Mutating a minibinder against a bacterial endonuclease domain-containing protein

The target is a bacterial endonuclease domain-containing protein: MSQENFDNLFYGASSVIRQFAKDIRTRMTPSEKILWSELRNKKLDGLKFRRQHPIEYYIADFYCHEKKLVIEIDGEIHLYQKQYDIGRTAELERFGIQVIRFKNEDVLFRVSSVLSQISDCCSRINIEV

Our starting binder, and first reference, is: GREEKAYILEKAVIYGFLALLKMAARKNMTEEEAEKELDKIIEQFKKKYPGFKDMFEKMKKKMKKYIKEFIKELQ

Structure prediction before any mutation:
């Protein structure tokens, strides 16, 4: 991967944030485990998803670079998630990234519906639009 | 359970930490300034969730190492 391609994958995220993302990838919530088991190894529509993927100053729960799609699982995260999230979606959208969010319970108990929604979203994303 | 709550709290601390790194970059904070802000964040978690204070202290120690390298990289 060229240096320019590598920088586009991480949207200028510093080497420190990229290393931090690697270090936190060793743990998953139960919902993250369930969804990752369905996304890894290109299982969903042949698309490559990445876990805990750095984008500038943010770390996305799941990211597909081909579709520029971030998937977030909403957990019970308190005051600091609110500050972290201020303007986050707008900044990700400035990079051309679409963000979709699922409730923790939907992933735990209705993962097939979650996967269908992800697949539908990906089918609507194309480079000409 | 306790393990699930620990994961949720760990993720919340991580999000607060990333917000701190973003602020540090945009305001050209020094290492000392960034560490003071991290201390404030961690103390808030320790006060609200005292049953997890050892976890928060371990996270703080590791995060200070990242702050040092992050500030160095900005220069």
């Amino acid at each position: 991967m060229s240096q320019e391609n590598f920088d586009n994958l991480f949207y200028g995220a510093s080497s420190v944030i990229r290393q931090f993302a690697k270090d936190i990838r060793t743990r998953m919530t139960p919902s993250e485990k369930i969804l990752w088991s369905e996304l890894r190894n290109k299982k969903l529509d042949g698309l490559k998803f990445r876990r805990q993927h750095p984008i500038e100053y943010y770390i996305a729960d799941f990211y597909c670079h081909e579709k520029k799609l971030v998937i977030e699982i909403d957990g019970e995260i308190h005051l600091y998630q609110k500050q972290y999230d201020i303007g986050r979606t707008a900044e990700l959208e400035r990079f051309g990234i679409q963000v979709i969010r699922f409730k923790n319970e939907d992933v735990l108990f209705r993962v097939s519906s979650v996967l269908s929604q992800i697949s539908d979203c990906c089918s609507r994303i194309n480079i000409e639009v | 359970g306790r393990e699930e709550k620990a994961y949720i709290l760990e993720k919340a601390v991580i999000y607060g930490f990333l917000a701190l790194l973003k602020m540090a970059a945009r305001k050209n904070m020094t290492e000392e300034e960034a560490e003071k802000e991290l201390d404030k964040i961690i103390e808030q978690f320790k006060k609200k969730y005292p049953g997890f204070k050892d976890m928060f202290e371990k996270m703080k120690k590791k995060m200070k190492k990242y702050i040092k390298e992050f500030i160095k990289e900005l220069q």

Every structure and effect on binding here is a computed prediction, presumably reasonable, but not a measurement.

1. Let's talk about E10R. It isn't predicted to change binding to the target. Glu10, in the binder's first helix, forms a salt bridge with target Arg27. Arginine keeps the contact but puts two positive charges side by side, so we can infer that the bridge contributes little. We keep the reference.

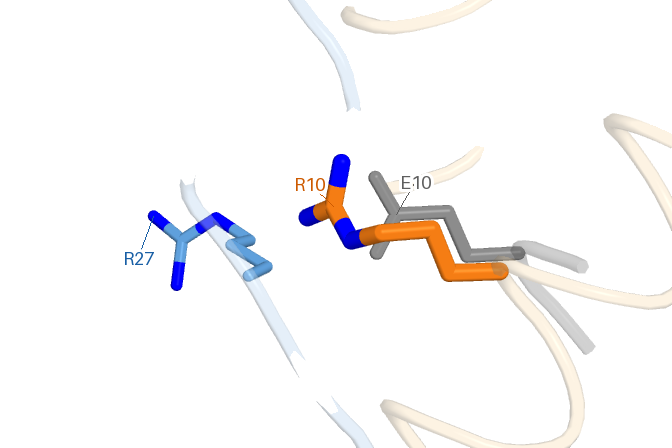
E10R beside target Arg27, with the old side chain gray, the new one orange and the target residue blue. The close-ups each come from a single predicted structure, whose polar contacts are dashed; the text follows the consensus of the predictions, so the two can differ.

2. The A12S mutant's predicted engagement with the target remains steady. Binder Ala12, in the first helix, rests against Ile77 in a target loop. Serine adds a hydrogen bond to that residue's backbone, but binder Lys11 and Tyr15 lose touch with Ile77, perhaps cancelling the gain.

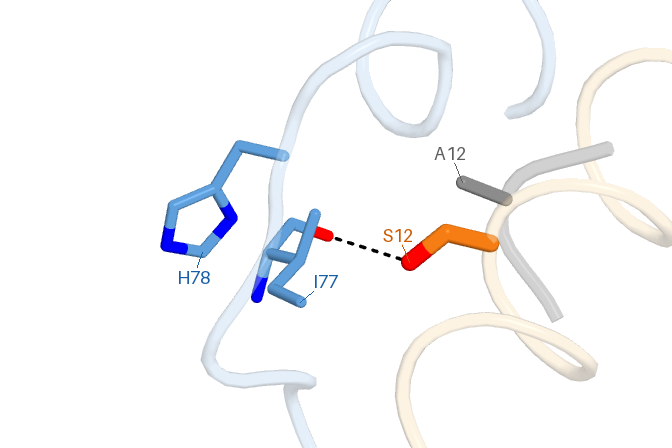
A12S with target Ile77 and His78.

3. The K22F mutant is expected to bind less avidly than the reference. Lys22, further along the binder's first helix, lies against target Tyr57 and hydrogen-bonds to Tyr58. Phenylalanine touches both tyrosines but cannot make that bond, which suggests that lysine's polar tip matters.

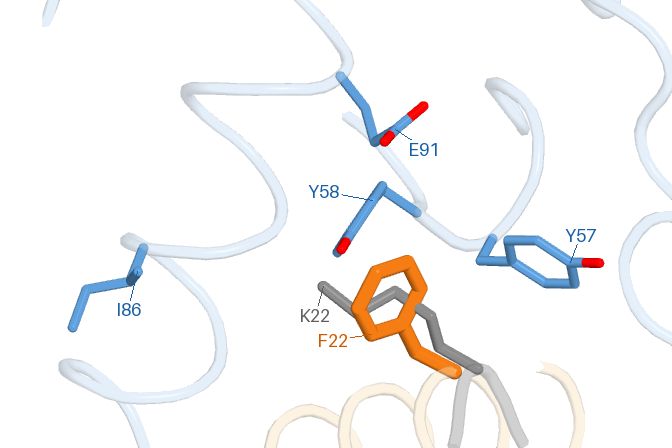
K22F with target Tyr57, Tyr58, Ile86 and Glu91.

4. E69N in the binder is expected to leave affinity intact. Glutamate and asparagine alike only graze target Val16 from the third helix, so there seems to be little to gain or lose.

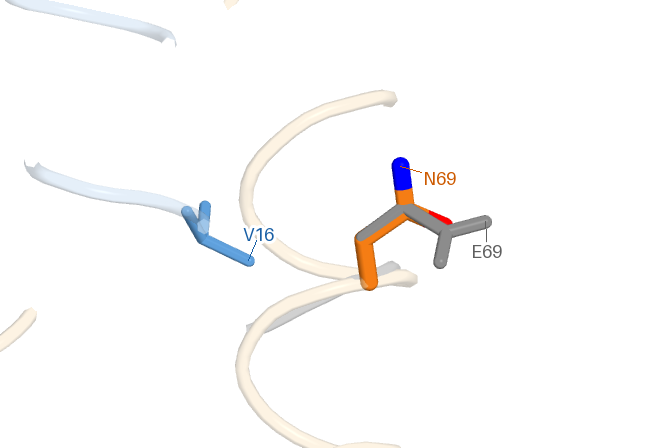
E69N near target Val16.

5. We modify the binder through L18F, and its predicted affinity falls. Leu18, in the binder's first helix, nestles among target Phe20, Ile59 and Tyr84. Phenylalanine gives up Tyr84 and reaches target Ile17 and Tyr57, while binder Phe70 loses Ile17. The ring is hydrophobic too, so the trouble is probably its shape.

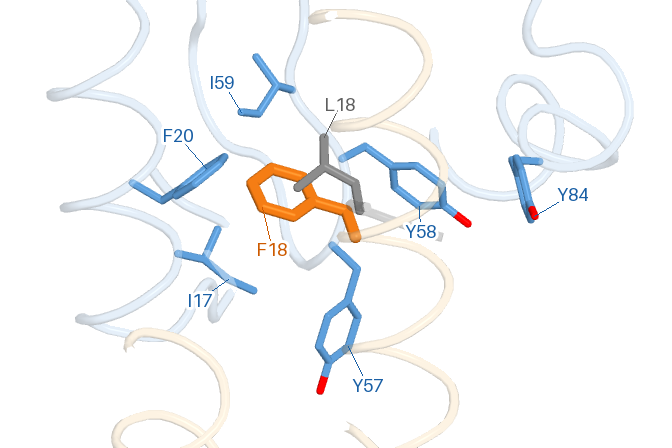
L18F among target Ile17, Phe20, Tyr57, Ile59 and Tyr84.

6. With L18Y, the binder is predicted to hold the target less firmly. Tyrosine keeps leucine's contacts with target Phe20 and Ile59 and hydrogen-bonds to the backbone of Ile17, but it also loses Tyr84. Apparently the new bond cannot make up for an ill-fitting ring.

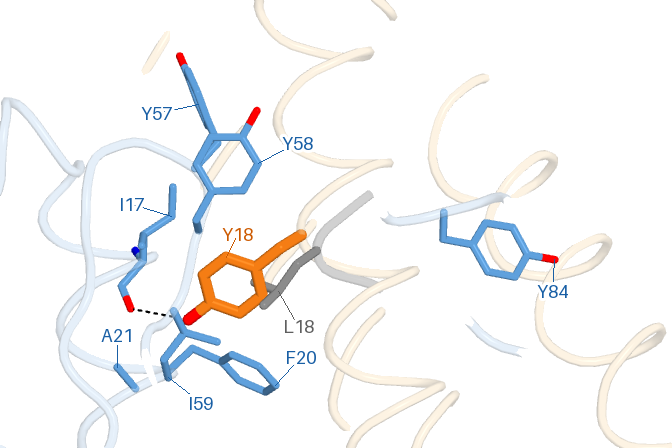
L18Y among target Ile17, Phe20, Ile59 and Tyr84.

7. Let's turn to E73M. It hurts predicted binding. Glu73, in the binder's third helix, hydrogen-bonds to both the side chain and the backbone of target Ser15. Methionine merely leans on target Ser14, so the cost likely comes from removing a good hydrogen-bond acceptor.

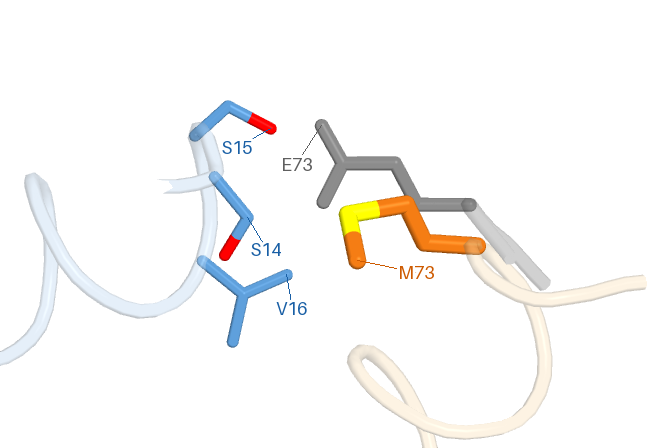
E73M with target Ser14, Ser15 and Val16.

8. The Y15Q mutant's modelled engagement stays about level. Tyr15, in the binder's first helix, touches target Ile77, Gln81 and Tyr84, whereas glutamine just brushes Gln81. Either the ring adds little, or a new hydrogen bond from binder Lys11 to the backbone of target Ile73 compensates.

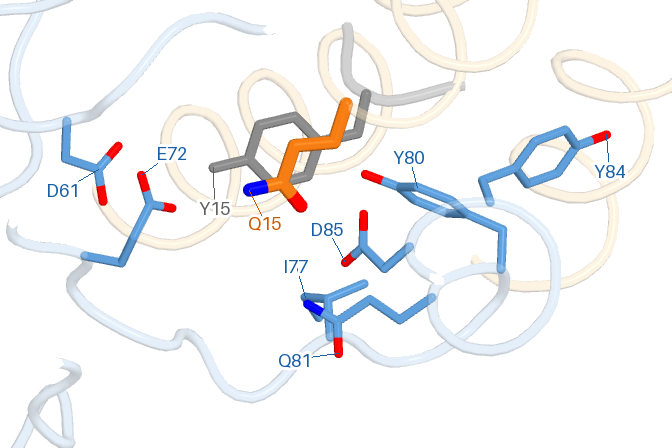
Y15Q with target residues including Ile77, Gln81 and Tyr84.

9. The mutant combining G16V, F45I and F70E is predicted to bind less avidly than the reference. In the binder's first helix, Val16 reaches target Tyr80 and Tyr84, where glycine has no lasting contact. In the second, position 45 skims Tyr80 either way. In the third, Glu70 keeps target Val16 and hydrogen-bonds to Ser14, but loses phenylalanine's contacts with Ile17 and Tyr57. A charge on that hydrophobic patch is a plausible cause, though we cannot separate the mutations.

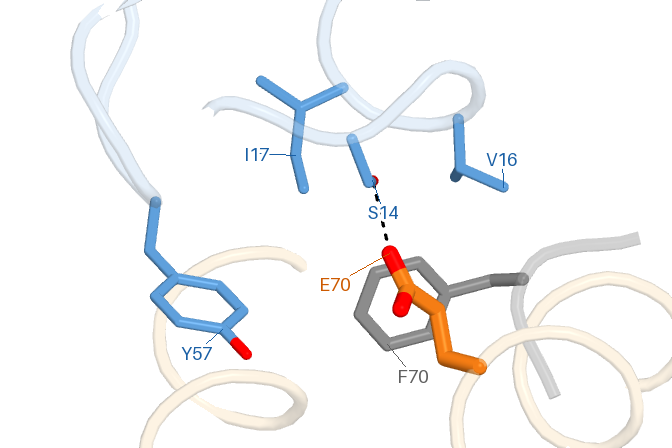
F70E with target Ser14, Val16, Ile17 and Tyr57.

10. E4K in the binder is expected to leave affinity much as it is. Glu4, early in the binder's first helix, has no stable partner, and lysine scarcely reaches target Asn104, so charge here seems unimportant. The starting design is still our reference.

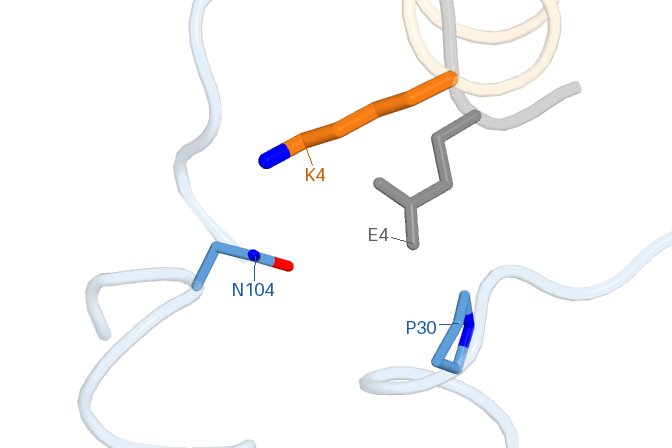
E4K near target Pro30 and Asn104.

11. We alter the binder through I14N, and its predicted affinity rises. Ile14, in the binder's first helix, touches Phe20 and Ile24 on a target helix. The polar asparagine keeps only Phe20, and binder Tyr15 loses target Ile77. These contacts don't explain the gain. This mutant becomes the reference.

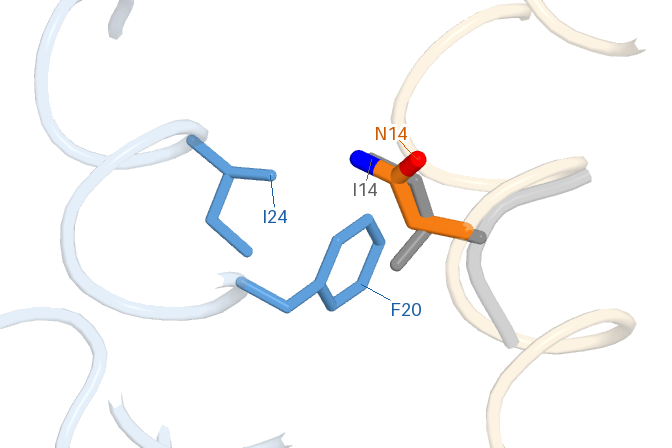
I14N with target Phe20 and Ile24.

12. With L18F, now alongside Asn14, the binder is predicted to hold the target far less firmly. Phenylalanine retains target Phe20 and Ile59 and again loses Tyr84, this time with no new partners. That strengthens the inference that leucine's branched shape suits this site better than a flat ring.

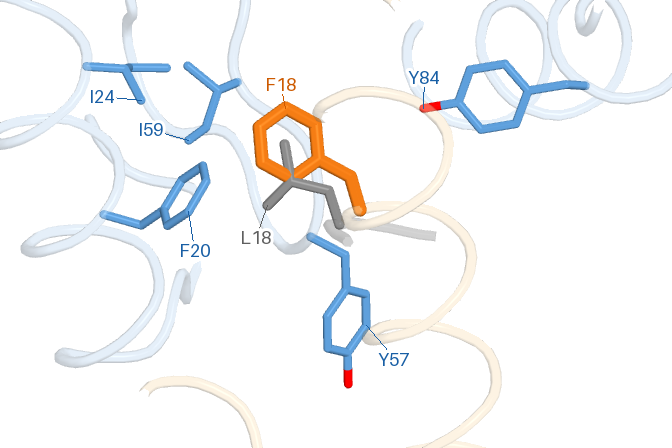
L18F among target Phe20, Ile24, Tyr57, Ile59 and Tyr84.

13. Let's consider I41R. It makes no real difference to predicted binding. Ile41, in the binder's second helix, sits against target Tyr80, and arginine lets that contact go. It may be dispensable, or offset by a new hydrogen bond from binder Tyr7 to the backbone of target Arg27.

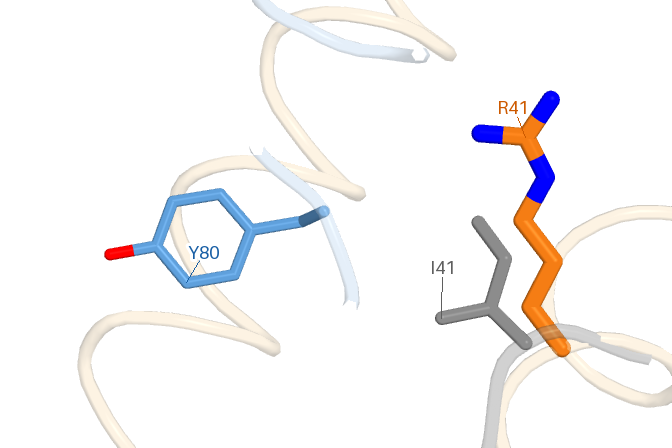
I41R near target Tyr80.

14. The R26E mutant's computed engagement remains steady. Reversing this charge in the binder's first helix removes a salt bridge to target Glu91, and binder Lys22 loses its hydrogen bond to target Tyr58. Binder Lys11 gains one to the backbone of target Ile73. Neither lost interaction looks essential, so the Tyr58 bond alone may not explain K22F.

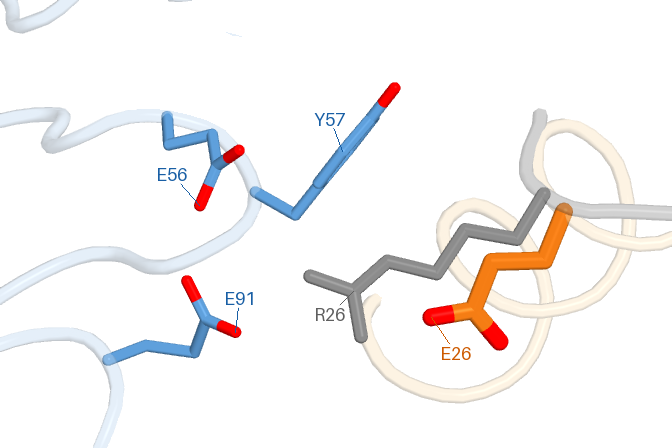
R26E with target Glu56, Tyr57 and Glu91.

15. The I8E mutant is expected to bind more avidly than the reference. Ile8, in the binder's first helix, lies against target Glu76 and Ile77. Glutamate instead touches target Thr29 and hydrogen-bonds to the Glu76 backbone, while binder Lys11 and Lys22 gain bonds to the backbones of target Ile73 and Ile86, respectively. Loops often leave backbone groups free for bonding, which may favor a polar side chain here. The reference now carries I8E and I14N.

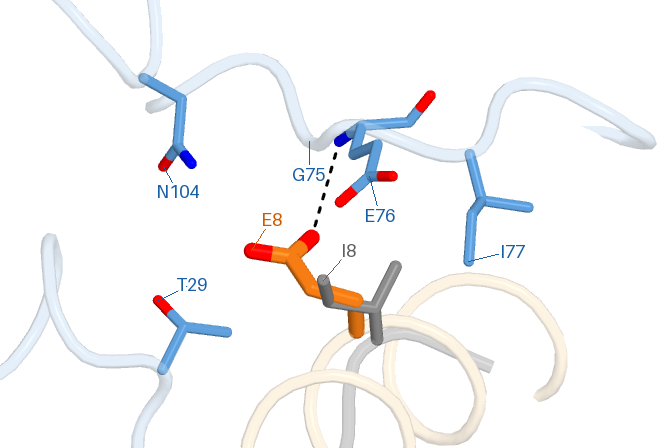
I8E with target Thr29, Glu76, Ile77 and Asn104.

16. Y7R in the binder is expected to lower affinity sharply. Tyr7, in the binder's first helix, lies across the target loop of Arg27, Met28 and Thr29. The mutant cannot be placed reliably on the target, so we have no new contacts to read. Repulsion from Arg27 is possible, but only a guess.

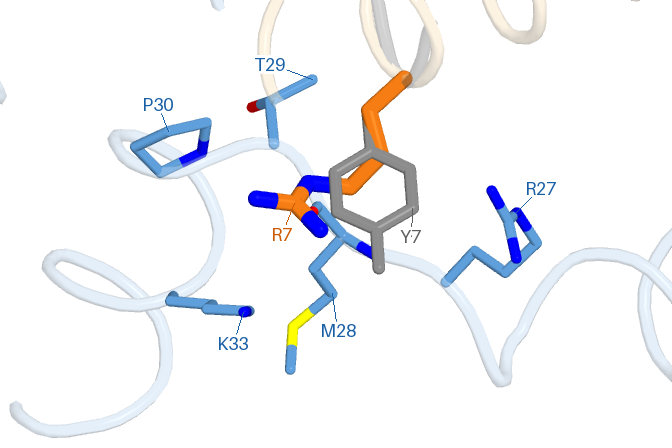
Y7R laid onto the earlier design's pose, with target Arg27, Met28, Thr29, Pro30 and Lys33.

17. We change the current reference through E10R, and its predicted affinity holds steady. Once more, the salt bridge to target Arg27 gives way to contact between like charges. Perhaps water screens the pair. The reference is unchanged.

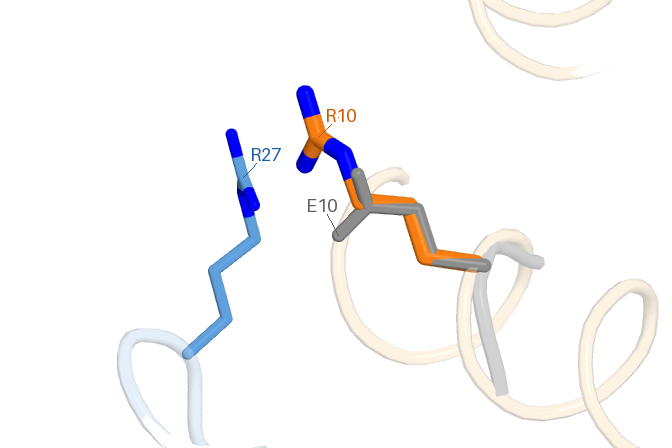
E10R next to target Arg27.

18. With K47E, the binder is predicted to hold the target about as firmly. Neither side chain makes lasting contact from this spot in the second helix. A salt bridge appears between binder Lys62 and target Asp23, without evident benefit.

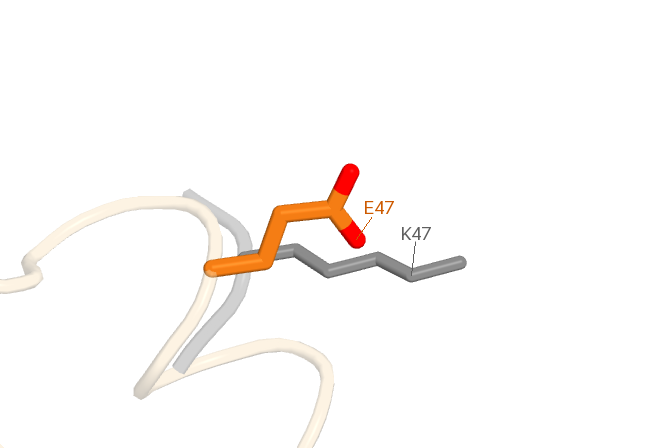
K47E, with no target residue close enough to draw.

19. Let's talk about Y7L, E10R and Y15R together. They help predicted binding. All sit in the binder's first helix. Leu7 keeps tyrosine's contacts with target Arg27 and Thr29 but loses Met28, and binder Arg10 again forfeits the bridge to Arg27. Where binder Tyr15 simply touches target Gln81 and Tyr84, Arg15 forms salt bridges with target Asp61, Glu72 and Asp74, hydrogen-bonds to Gln81 and the Ile73 backbone, and still meets Tyr84. A long, positive side chain suits this acidic cluster and is the likeliest explanation, since E10R alone is neutral, but neither Y15R nor Y7L is tested singly. This mutant becomes the reference.

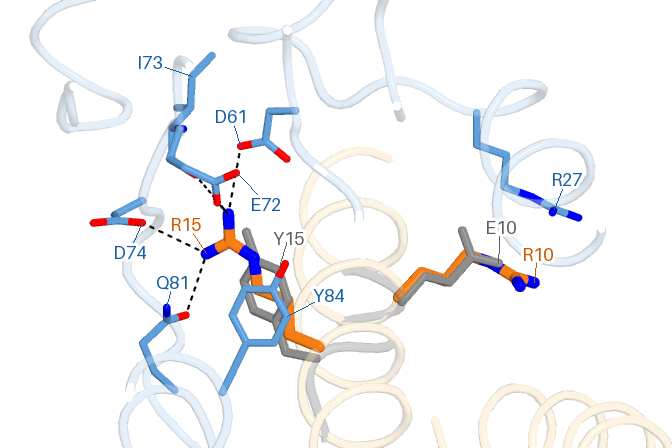
Y15R and E10R with target Arg27, Asp61, Glu72, Ile73, Asp74, Gln81 and Tyr84.

The best design overall carries Y7L, I8E, E10R, I14N and Y15R. It is predicted to bind far better than the start, with a confidently modelled interface.

Its sequence is: GREEKALELRKAVNRGFLALLKMAARKNMTEEEAEKELDKIIEQFKKKYPGFKDMFEKMKKKMKKYIKEFIKELQ

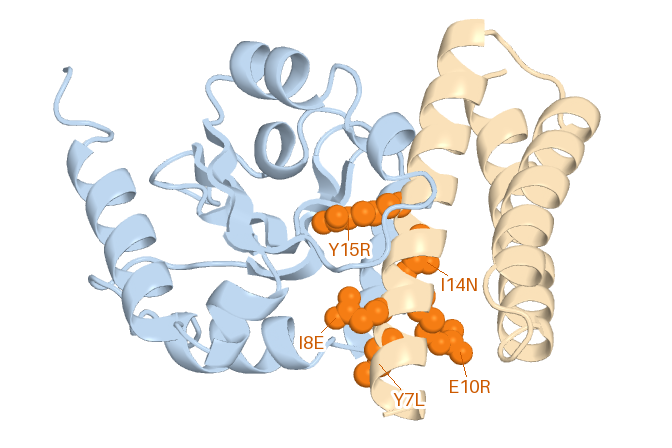
The whole final complex, with the target pale blue, the binder pale orange and side chains that differ from the start as orange spheres.

So what does this target want? The predictions favor a first helix that pairs hydrophobic fit with well-placed charge. They prefer leucine at binder position 18, against target Phe20, Ile59 and Tyr84, and asparagine over isoleucine at 14, for reasons that remain unclear. Glutamate is favored at 8, where in the final design it touches target Thr29 and hydrogen-bonds to Asn104 in place of Glu76. Binder Lys11 meets target Glu32 and Asp61, and binder Arg15 enters the neighboring acidic cluster, although neither contribution is isolated. Position 7 appears to accept an uncharged tyrosine or leucine, and position 22 does better with lysine than phenylalanine.

On the binder's third helix, the predictions favor a hydrogen-bond acceptor such as Glu73 facing target Ser15, and probably a hydrophobic residue such as Phe70 over target Val16, Ile17 and Tyr57. Binder positions 4, 10, 12, 26, 41, 47 and 69 tolerate the mutations tried. What the predictions argue against most strongly is arginine at 7 and an aromatic ring at 18, followed by nonpolar replacements at 22 and 73.